Biochemist: The target is a MxaD family protein from Pseudomonadota, possibly just one domain of it.

Target sequence: MFNIYIEQMIARPIEEVFELLADHGAYSTFRGIKRSKLLEQGQSEKNGLGALRYLDLGIVNFDERITCFERPHRLDYKIERSAPLPFNHQLGSIKLEDADGHTKVTWVSKGTITIPLLGKLYFDKKFQTQGEKGFSSLLKQIERAESQ

Starting minibinder, 94 residues: SEEELRRLMIESMKAPVAMLRRAKGDERLARRIEENARRIGLRVRNAEEVLEVLEALLRGEEPLPPPSVLADLASFLISVFDDDDDIWFGGNNN

Predicted starting complex, target first:
């Protein structure tokens, strides 16, 4: 089982950080995301609860359902489809807290890579390590994003 | 049984090989595939030939090798993934 967990302070207002994280169709502007697309709109707003996003990282791609959307504090999601890696994903959760005009981000993702033999022996641990680095990198890119 | 172990090992390699196929256009990854293939004694010209040989094995187009050879192939795949953080992502992860 992988258990990704990071906490990171971002020198940017909470509303700006949330809107960048919630802009599902624009994720391909970040390094490491080759393609992104909003496959289904949310129930009340385009990027909100019930939205389905497609993210292609090159070696893997995902369809992720937005399962909690509380602007500007919380965005949860769950993998519904992945290829070629098989995932049993429990949850993804991004929590934001205002810290004197900065943003404290807590990002959690839990699951299992269900490759026979190699899932437990290698891929769960490797994905956890790389996922934490990838989440941290994306947050650094959000911190540096141009206000446009 | 040995046959069951070999089939399980084959099944375990399908997703990793598919990941490499998706990313093979990366020149750095291609060189690493070639270097690691040579390290385990594969006589191949380039990364494309490595992937073609592995894909043929995984499709059952060749007799199943002994478990020791399959273990060497699995180790090769892990070594390719273990060497380069950039092939995994520079971005969002689930």
């Amino acid at each position: 089982m992988f258990n990704i967990y990071i906490e990171q302070m971002i020198a940017r207002p909470i509303e700006e950080v949330f809107e960048l994280l919630a802009d599902h169709g624009a994720y391909s502007t970040f390094r490491g995301i080759k393609r992104s697309k909003l496959l289904e709109q949310g129930q009340s707003e385009k990027n909100g609860l019930g939205a389905l996003r497609y993210l292609d990282l090159g070696i893997v791609n995902f369809d992720e359902r937005i399962t909690c959307f509380e602007r500007p504090h919380r965005l949860d999601y769950k993998i519904e489809r992945s290829a070629p890696l098989p995932f049993n994903h429990q949850l993804g959760s991004i929590k934001l807290e205002d810290a004197d005009g900065h943003t404290k981000v807590t990002w959690v993702s839990k699951g299992t890579i269900t490759i026979p033999l190699l899932g437990k022996l290698y891929f769960d641990k490797k994905f956890q390590t790389q996922g934490e680095k990838g989440f941290s990198s994306l947050l650094k890119q959000i911190e540096r994003a141009e206000s446009q | 049984s040995e046959e069951e172990l070999r089939r399980l090992m084959i099944e375990s390699m399908k997703a990793p090989v598919a990941m490499l196929r998706r990313a093979k256009g990366d020149e750095r990854l291609a060189r690493r595939i070639e270097e690691n293939a040579r390290r385990i004694g594969l006589r191949v010209r380039n990364a494309e030939e490595v992937l073609e040989v592995l894909e043929a094995l995984l499709r059952g187009e060749e007799p199943l090798p002994p478990p020791s050879v399959l273990a060497d192939l699995a180790s090769f795949l892990i070594s390719v993934f273990d060497d380069d953080d950039d092939i995994w992502f520079g971005g969002n992860n689930n």

Where does it sit?

Structural biologist: Against the target's loops around Ile59, Pro84 and Ile115, and a helical stretch including Phe123 and Gln130. Every structure and change in binding here is computed, not measured.

Biochemist: The binder's Val53, in helix 3, has no steady target contact. Does arginine in its place make a better predicted binder?

Structural biologist: Yes, and this candidate becomes the current lead. Arg53 makes no steady contact either, so the interface doesn't explain the gain.

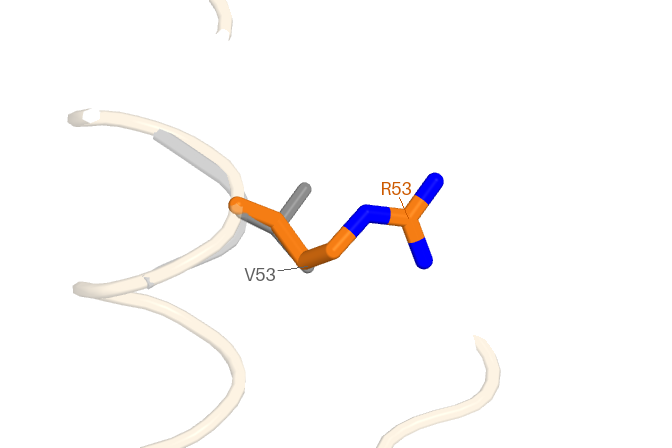
Arginine in place of Val53, with the old side chain gray, the new orange, and no target residue (blue in other close-ups) near enough to draw. These views use one predicted model apiece and draw its polar contacts as dashes; the text follows the consensus of the predictions, so the two can differ.

Biochemist: Binder Ala23 in helix 1 and Ala74 in helix 4 lack steady target contacts. True or false: valine in place of Ala23 plus isoleucine in place of Ala74 would outperform the current lead.

Structural biologist: True, as predicted, and both carry forward. Val23 meets target Gly58 and Ile59, and Ile74 meets target Leu118, though binder Trp88 loses target Phe127. Extra hydrophobic packing probably helps, but neither mutation can be credited alone.

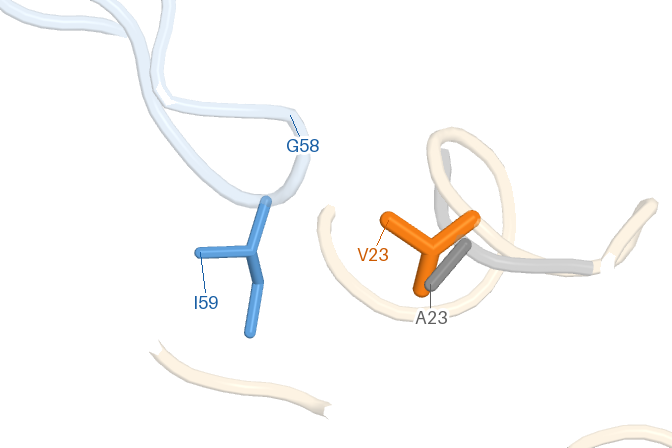
Valine in place of Ala23, with target Gly58 and Ile59.

Biochemist: Is binding enhanced by serine in place of Asp84, a binder loop residue without steady target contact?

Structural biologist: Yes, predicted binding is enhanced, and serine joins the current lead. It makes no steady contact, and binder Phe81 loses target Ile59, so the contacts offer no explanation.

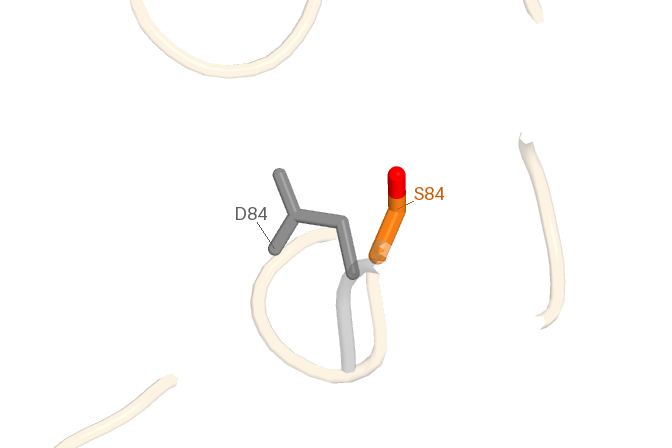
Serine in place of Asp84, with no target residue near enough to draw.

Biochemist: Ile87, in that loop, rests against target Ile59. What is the expected effect of serine in its place?

Structural biologist: It is expected to diminish binding. Serine only grazes target Gln130 and Gly134. Binder Asp82 and Asp85 lose their salt bridges to target Lys126, and Asp85 its hydrogen bond to Gln130. Isoleucine may anchor the loop.

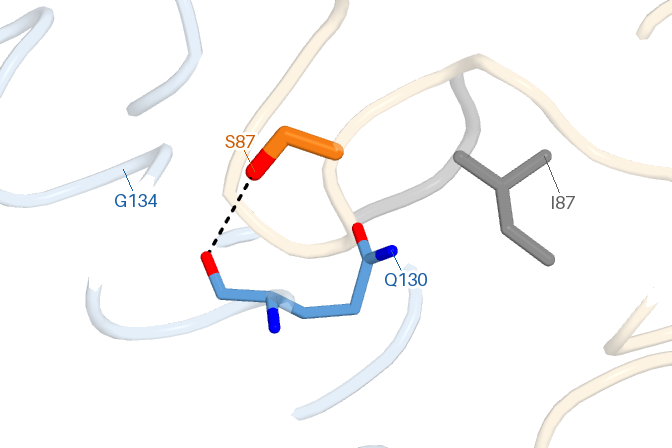
Serine in place of Ile87, old binder overlaid on the new pose, with target Gln130 and Gly134.

Biochemist: Binder loop residue Asn92 has no steady target contact. Assess whether alanine in its place damages binding.

Structural biologist: It doesn't; predicted binding is stable. Alanine merely brushes target Arg31, probably too lightly to matter. The current lead stays.

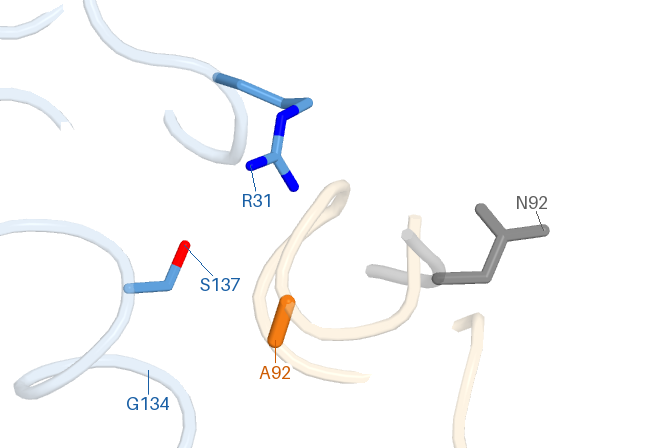
Alanine in place of Asn92, old binder overlaid on the new pose, with target Arg31, Gly134 and Ser137.

Biochemist: Binder Pro16, in helix 1, nestles against target Ile115 and Phe123. Does leucine in its place make a better binder?

Structural biologist: No, a far worse one in the prediction. Leucine keeps Phe123 but trades Ile115 for Leu118. Binder Ser12 gains a hydrogen bond to target Pro116's backbone, but binder Phe81 loses Phe123, Asp82 its backbone hydrogen bond to target Tyr122, and Asp85 its packing against target Gln130. Leucine's bulk may disturb the fit.

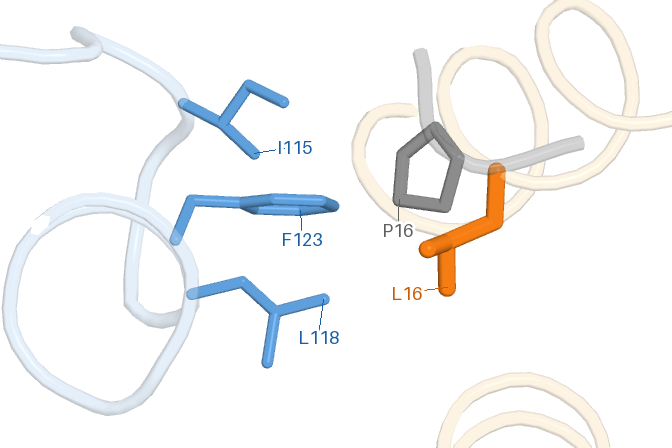
Leucine in place of Pro16, with target Ile115, Leu118 and Phe123.

Biochemist: Binder Ala18, in helix 1, touches target Pro84. True or false: tryptophan in its place would outperform the current lead.

Structural biologist: False, they are predicted to tie. Tryptophan adds target Ala83, and binder Ala15 and Trp88 reach target Pro84 and Leu85 respectively, while binder Val23 loses Gly58. The ring apparently fits without adding much.

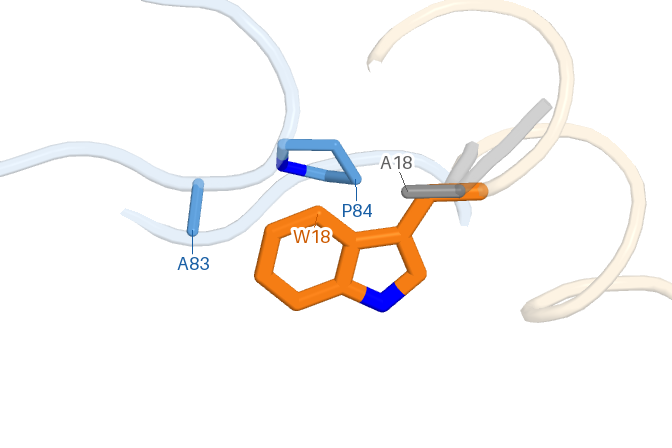
Tryptophan in place of Ala18, with target Ala83 and Pro84.

Biochemist: Binder Leu8, early in helix 1, lies against target Pro116 and Leu117. Is binding enhanced by threonine in its place?

Structural biologist: No, predicted binding is essentially unaltered. Threonine keeps only Leu117, suggesting the Pro116 contact is dispensable.

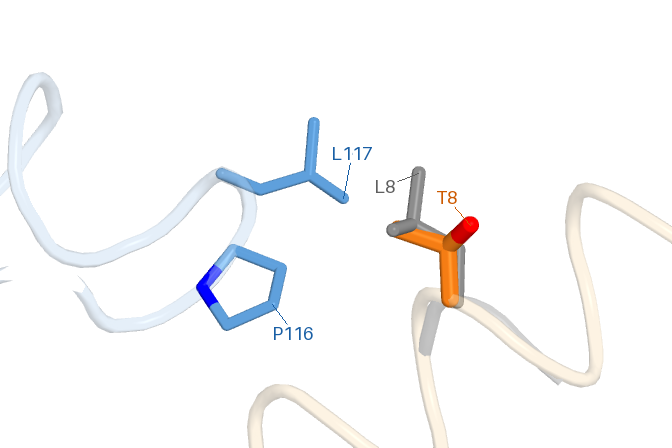
Threonine in place of Leu8, with target Pro116 and Leu117.

Biochemist: What is expected from glycine in place of binder Pro16, which contacts target Ile115 and Phe123?

Structural biologist: Diminished predicted binding, though less so than with leucine. Glycine loses Ile115 and scarcely reaches Phe123. Again binder Asp82 loses its backbone hydrogen bond to Tyr122, and Asp85 its packing against Gln130. With larger and smaller residues both doing worse, proline's compact, rigid ring seems to suit this spot.

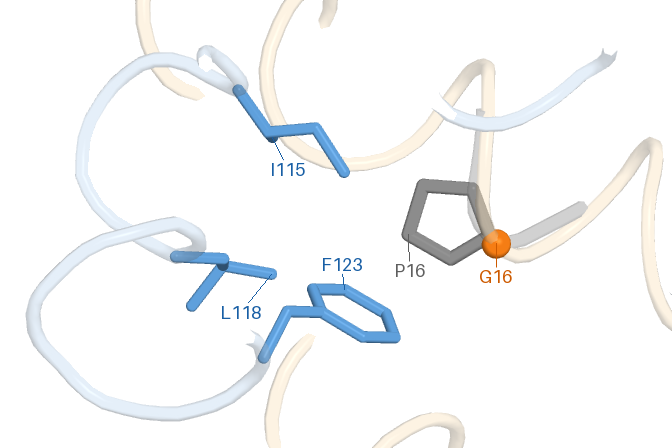
Glycine in place of Pro16, with target Ile115, Leu118 and Phe123.

Biochemist: Binder Ser12, in helix 1, touches target Leu118. Assess whether alanine in its place damages binding.

Structural biologist: It doesn't; computed binding holds steady. Alanine keeps that contact, so the hydroxyl appears unnecessary.

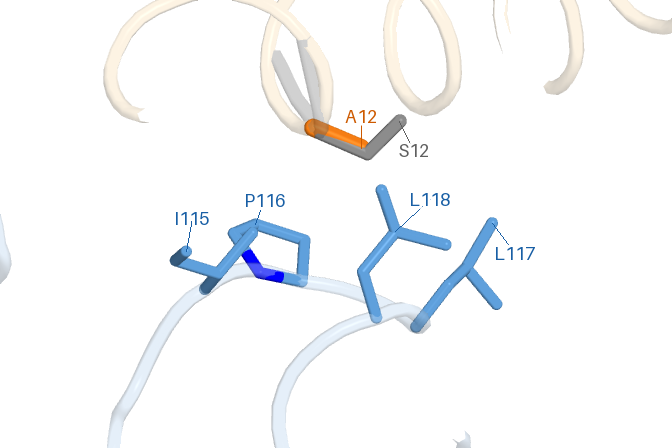
Alanine in place of Ser12, with target Ile115, Pro116, Leu117 and Leu118.

Biochemist: Does leucine in place of binder Ile87, which leans on target Ile59, make a better binder?

Structural biologist: No, it's predicted to be no different. Leucine preserves the Ile59 contact, likely because it is similarly sized and hydrophobic.

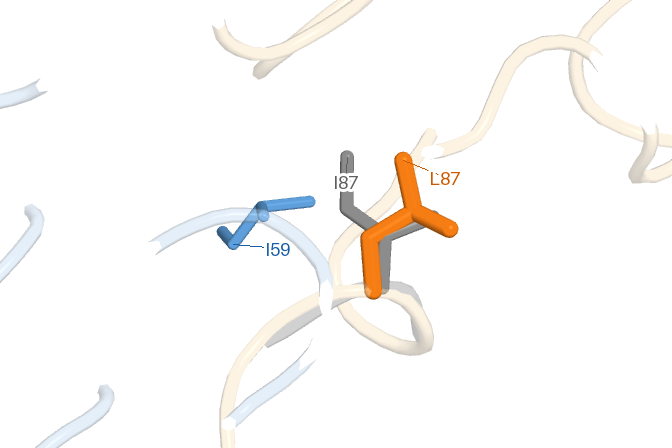
Leucine in place of Ile87, with target Ile59.

Biochemist: Binder loop residue Phe89 contacts target Leu57, Phe127, Gln130 and Gly131. True or false: arginine in its place would outperform the current lead.

Structural biologist: False, the prediction is a tie. Arginine gives up that packing but hydrogen-bonds to Gln130, while binder Trp88 regains Phe127. These changes may offset each other.

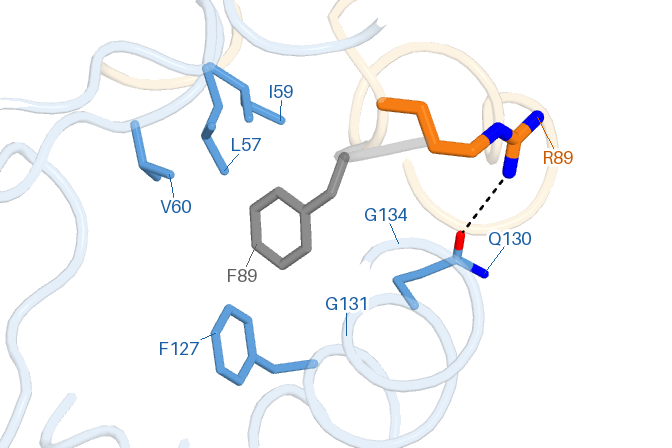
Arginine in place of Phe89, with target residues including Leu57, Phe127, Gln130 and Gly131.

Biochemist: Binder Met19, in helix 1, touches target Ile59, Val60, Pro84, Leu85 and Phe123. Is binding enhanced by valine in its place?

Structural biologist: No, computed binding is essentially unchanged. Valine loses Val60 and Phe123; binder Val23 loses Gly58, and Trp88 regains Phe127. The remaining hydrophobic packing evidently suffices.

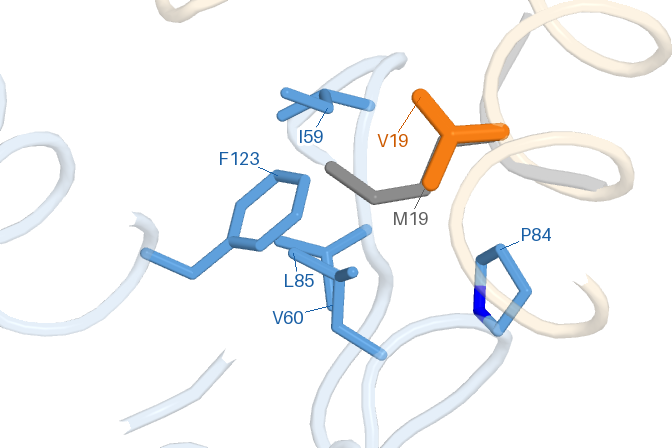
Valine in place of Met19, with target Ile59, Val60, Pro84, Leu85 and Phe123.

Biochemist: Binder Leu8 touches target Pro116 and Leu117. Binder Arg22, also in helix 1, forms a salt bridge with target Asp56, hydrogen-bonds to Gly58's backbone and contacts Ile59 and Pro84. What is expected from arginine in place of Leu8 plus histidine in place of Arg22?

Structural biologist: Weaker predicted binding. Arg8 keeps only Leu117, His22 only Pro84, and binder Val23 loses Gly58. Losing Arg22's grip is a plausible cause, but neither mutation is tested alone.

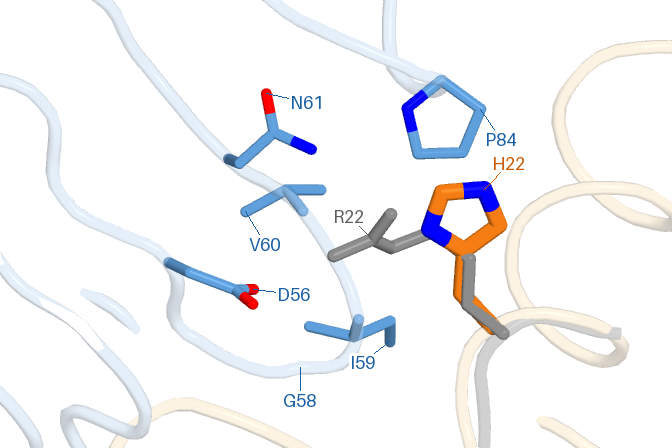
Histidine in place of Arg22, with target residues including Asp56, Gly58, Ile59 and Pro84.

Biochemist: Assess whether lysine in place of binder Ile87, the neighbor of target Ile59, damages binding.

Structural biologist: It does; predicted binding suffers. Lysine leaves Ile59 and just skims target Gln130, while binder Asp85 loses its Lys126 salt bridge and its Gln130 contacts. Together with serine and leucine, this suggests the loop needs a hydrophobic anchor here.

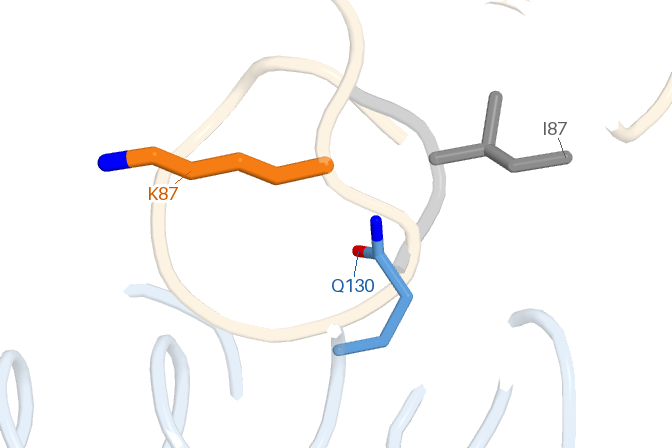
Lysine in place of Ile87, old binder overlaid on the new pose, with target Gln130.

Biochemist: Does asparagine in place of binder Ala18, which touches target Pro84, make a better binder?

Structural biologist: No, it's no different in the prediction. Asparagine keeps Pro84, and since tryptophan also ties, the position seems permissive.

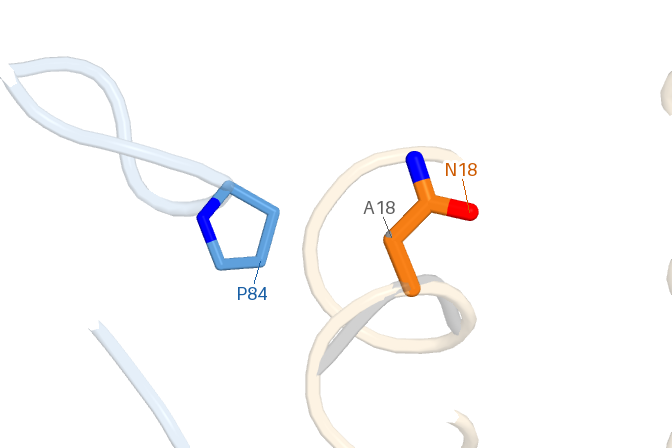
Asparagine in place of Ala18, with target Pro84.

Biochemist: True or false: isoleucine in place of binder Leu8, which contacts target Pro116 and Leu117, would outperform the current lead.

Structural biologist: False, they are predicted to tie. Like threonine, isoleucine keeps only Leu117, which appears to be enough.

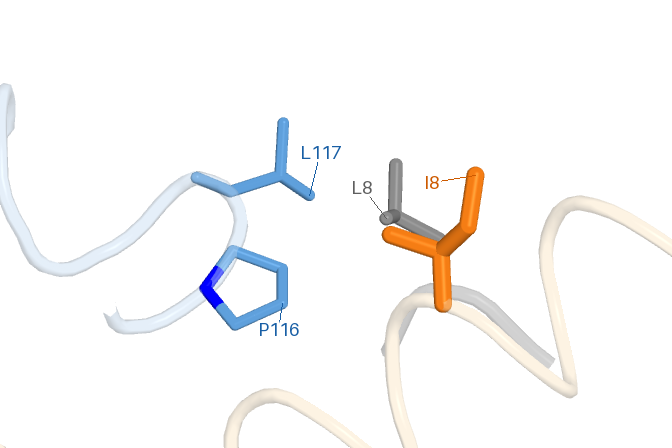
Isoleucine in place of Leu8, with target Pro116 and Leu117.

Biochemist: Binder Arg22 engages target Asp56, Gly58, Ile59 and Pro84. Is binding enhanced by lysine in its place?

Structural biologist: No, predicted binding is essentially unaltered. Lysine loses the Asp56 salt bridge but keeps the Gly58 backbone hydrogen bond and the packing, so the bridge seems optional.

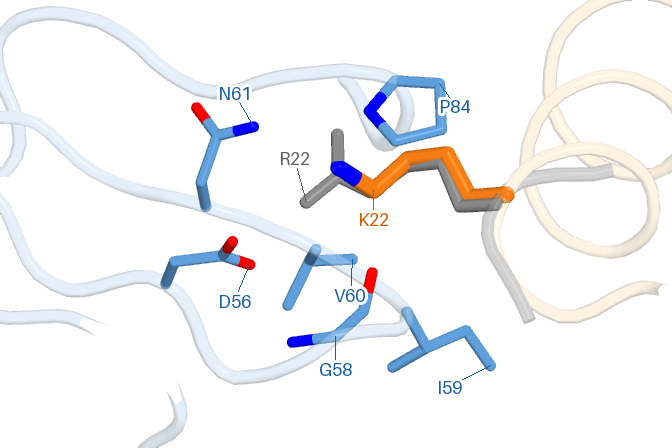
Lysine in place of Arg22, with target residues including Asp56, Gly58, Ile59 and Pro84.

Biochemist: Which design is best overall?

Structural biologist: The one carrying Val23, Arg53, Ile74 and Ser84. It is predicted to bind far better than the start, with a confidently modelled interface.

Final sequence: SEEELRRLMIESMKAPVAMLRRVKGDERLARRIEENARRIGLRVRNAEEVLERLEALLRGEEPLPPPSVLADLISFLISVFDDSDDIWFGGNNN

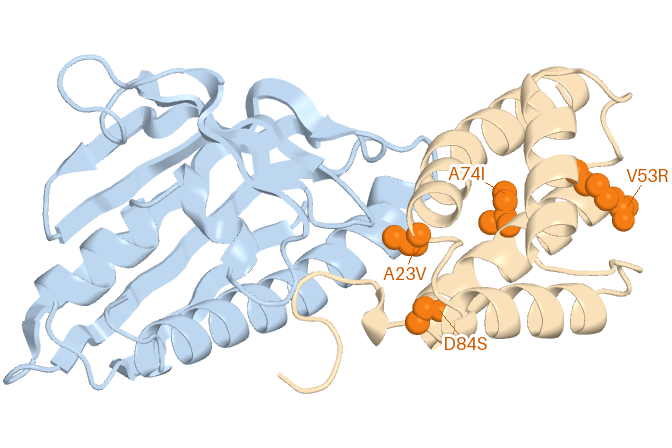
The final complex, target pale blue and binder pale orange, with side chains that differ from the start as orange spheres.

Biochemist: What does this target want from a binder?

Structural biologist: The predictions favor hydrophobic packing bordered by polar contacts. On the binder, that means proline at 16 against target Ile115 and Phe123, isoleucine or leucine at 87 against Ile59, and Val23 with Ile74 as a pair. Methionine or valine serves at 19, and arginine or lysine at 22 reaches target Gly58's backbone. Binder Ile78, Phe81, Asp82, Asp85 and Trp88 engage the target from Tyr122 to Lys133, though none is mutated. Arg53 and Ser84 are favored for reasons the contacts don't reveal, while positions 8, 12, 18, 89 and 92 tolerate some change. The predictions argue against leucine or glycine at 16, serine or lysine at 87, and combining Arg8 with His22.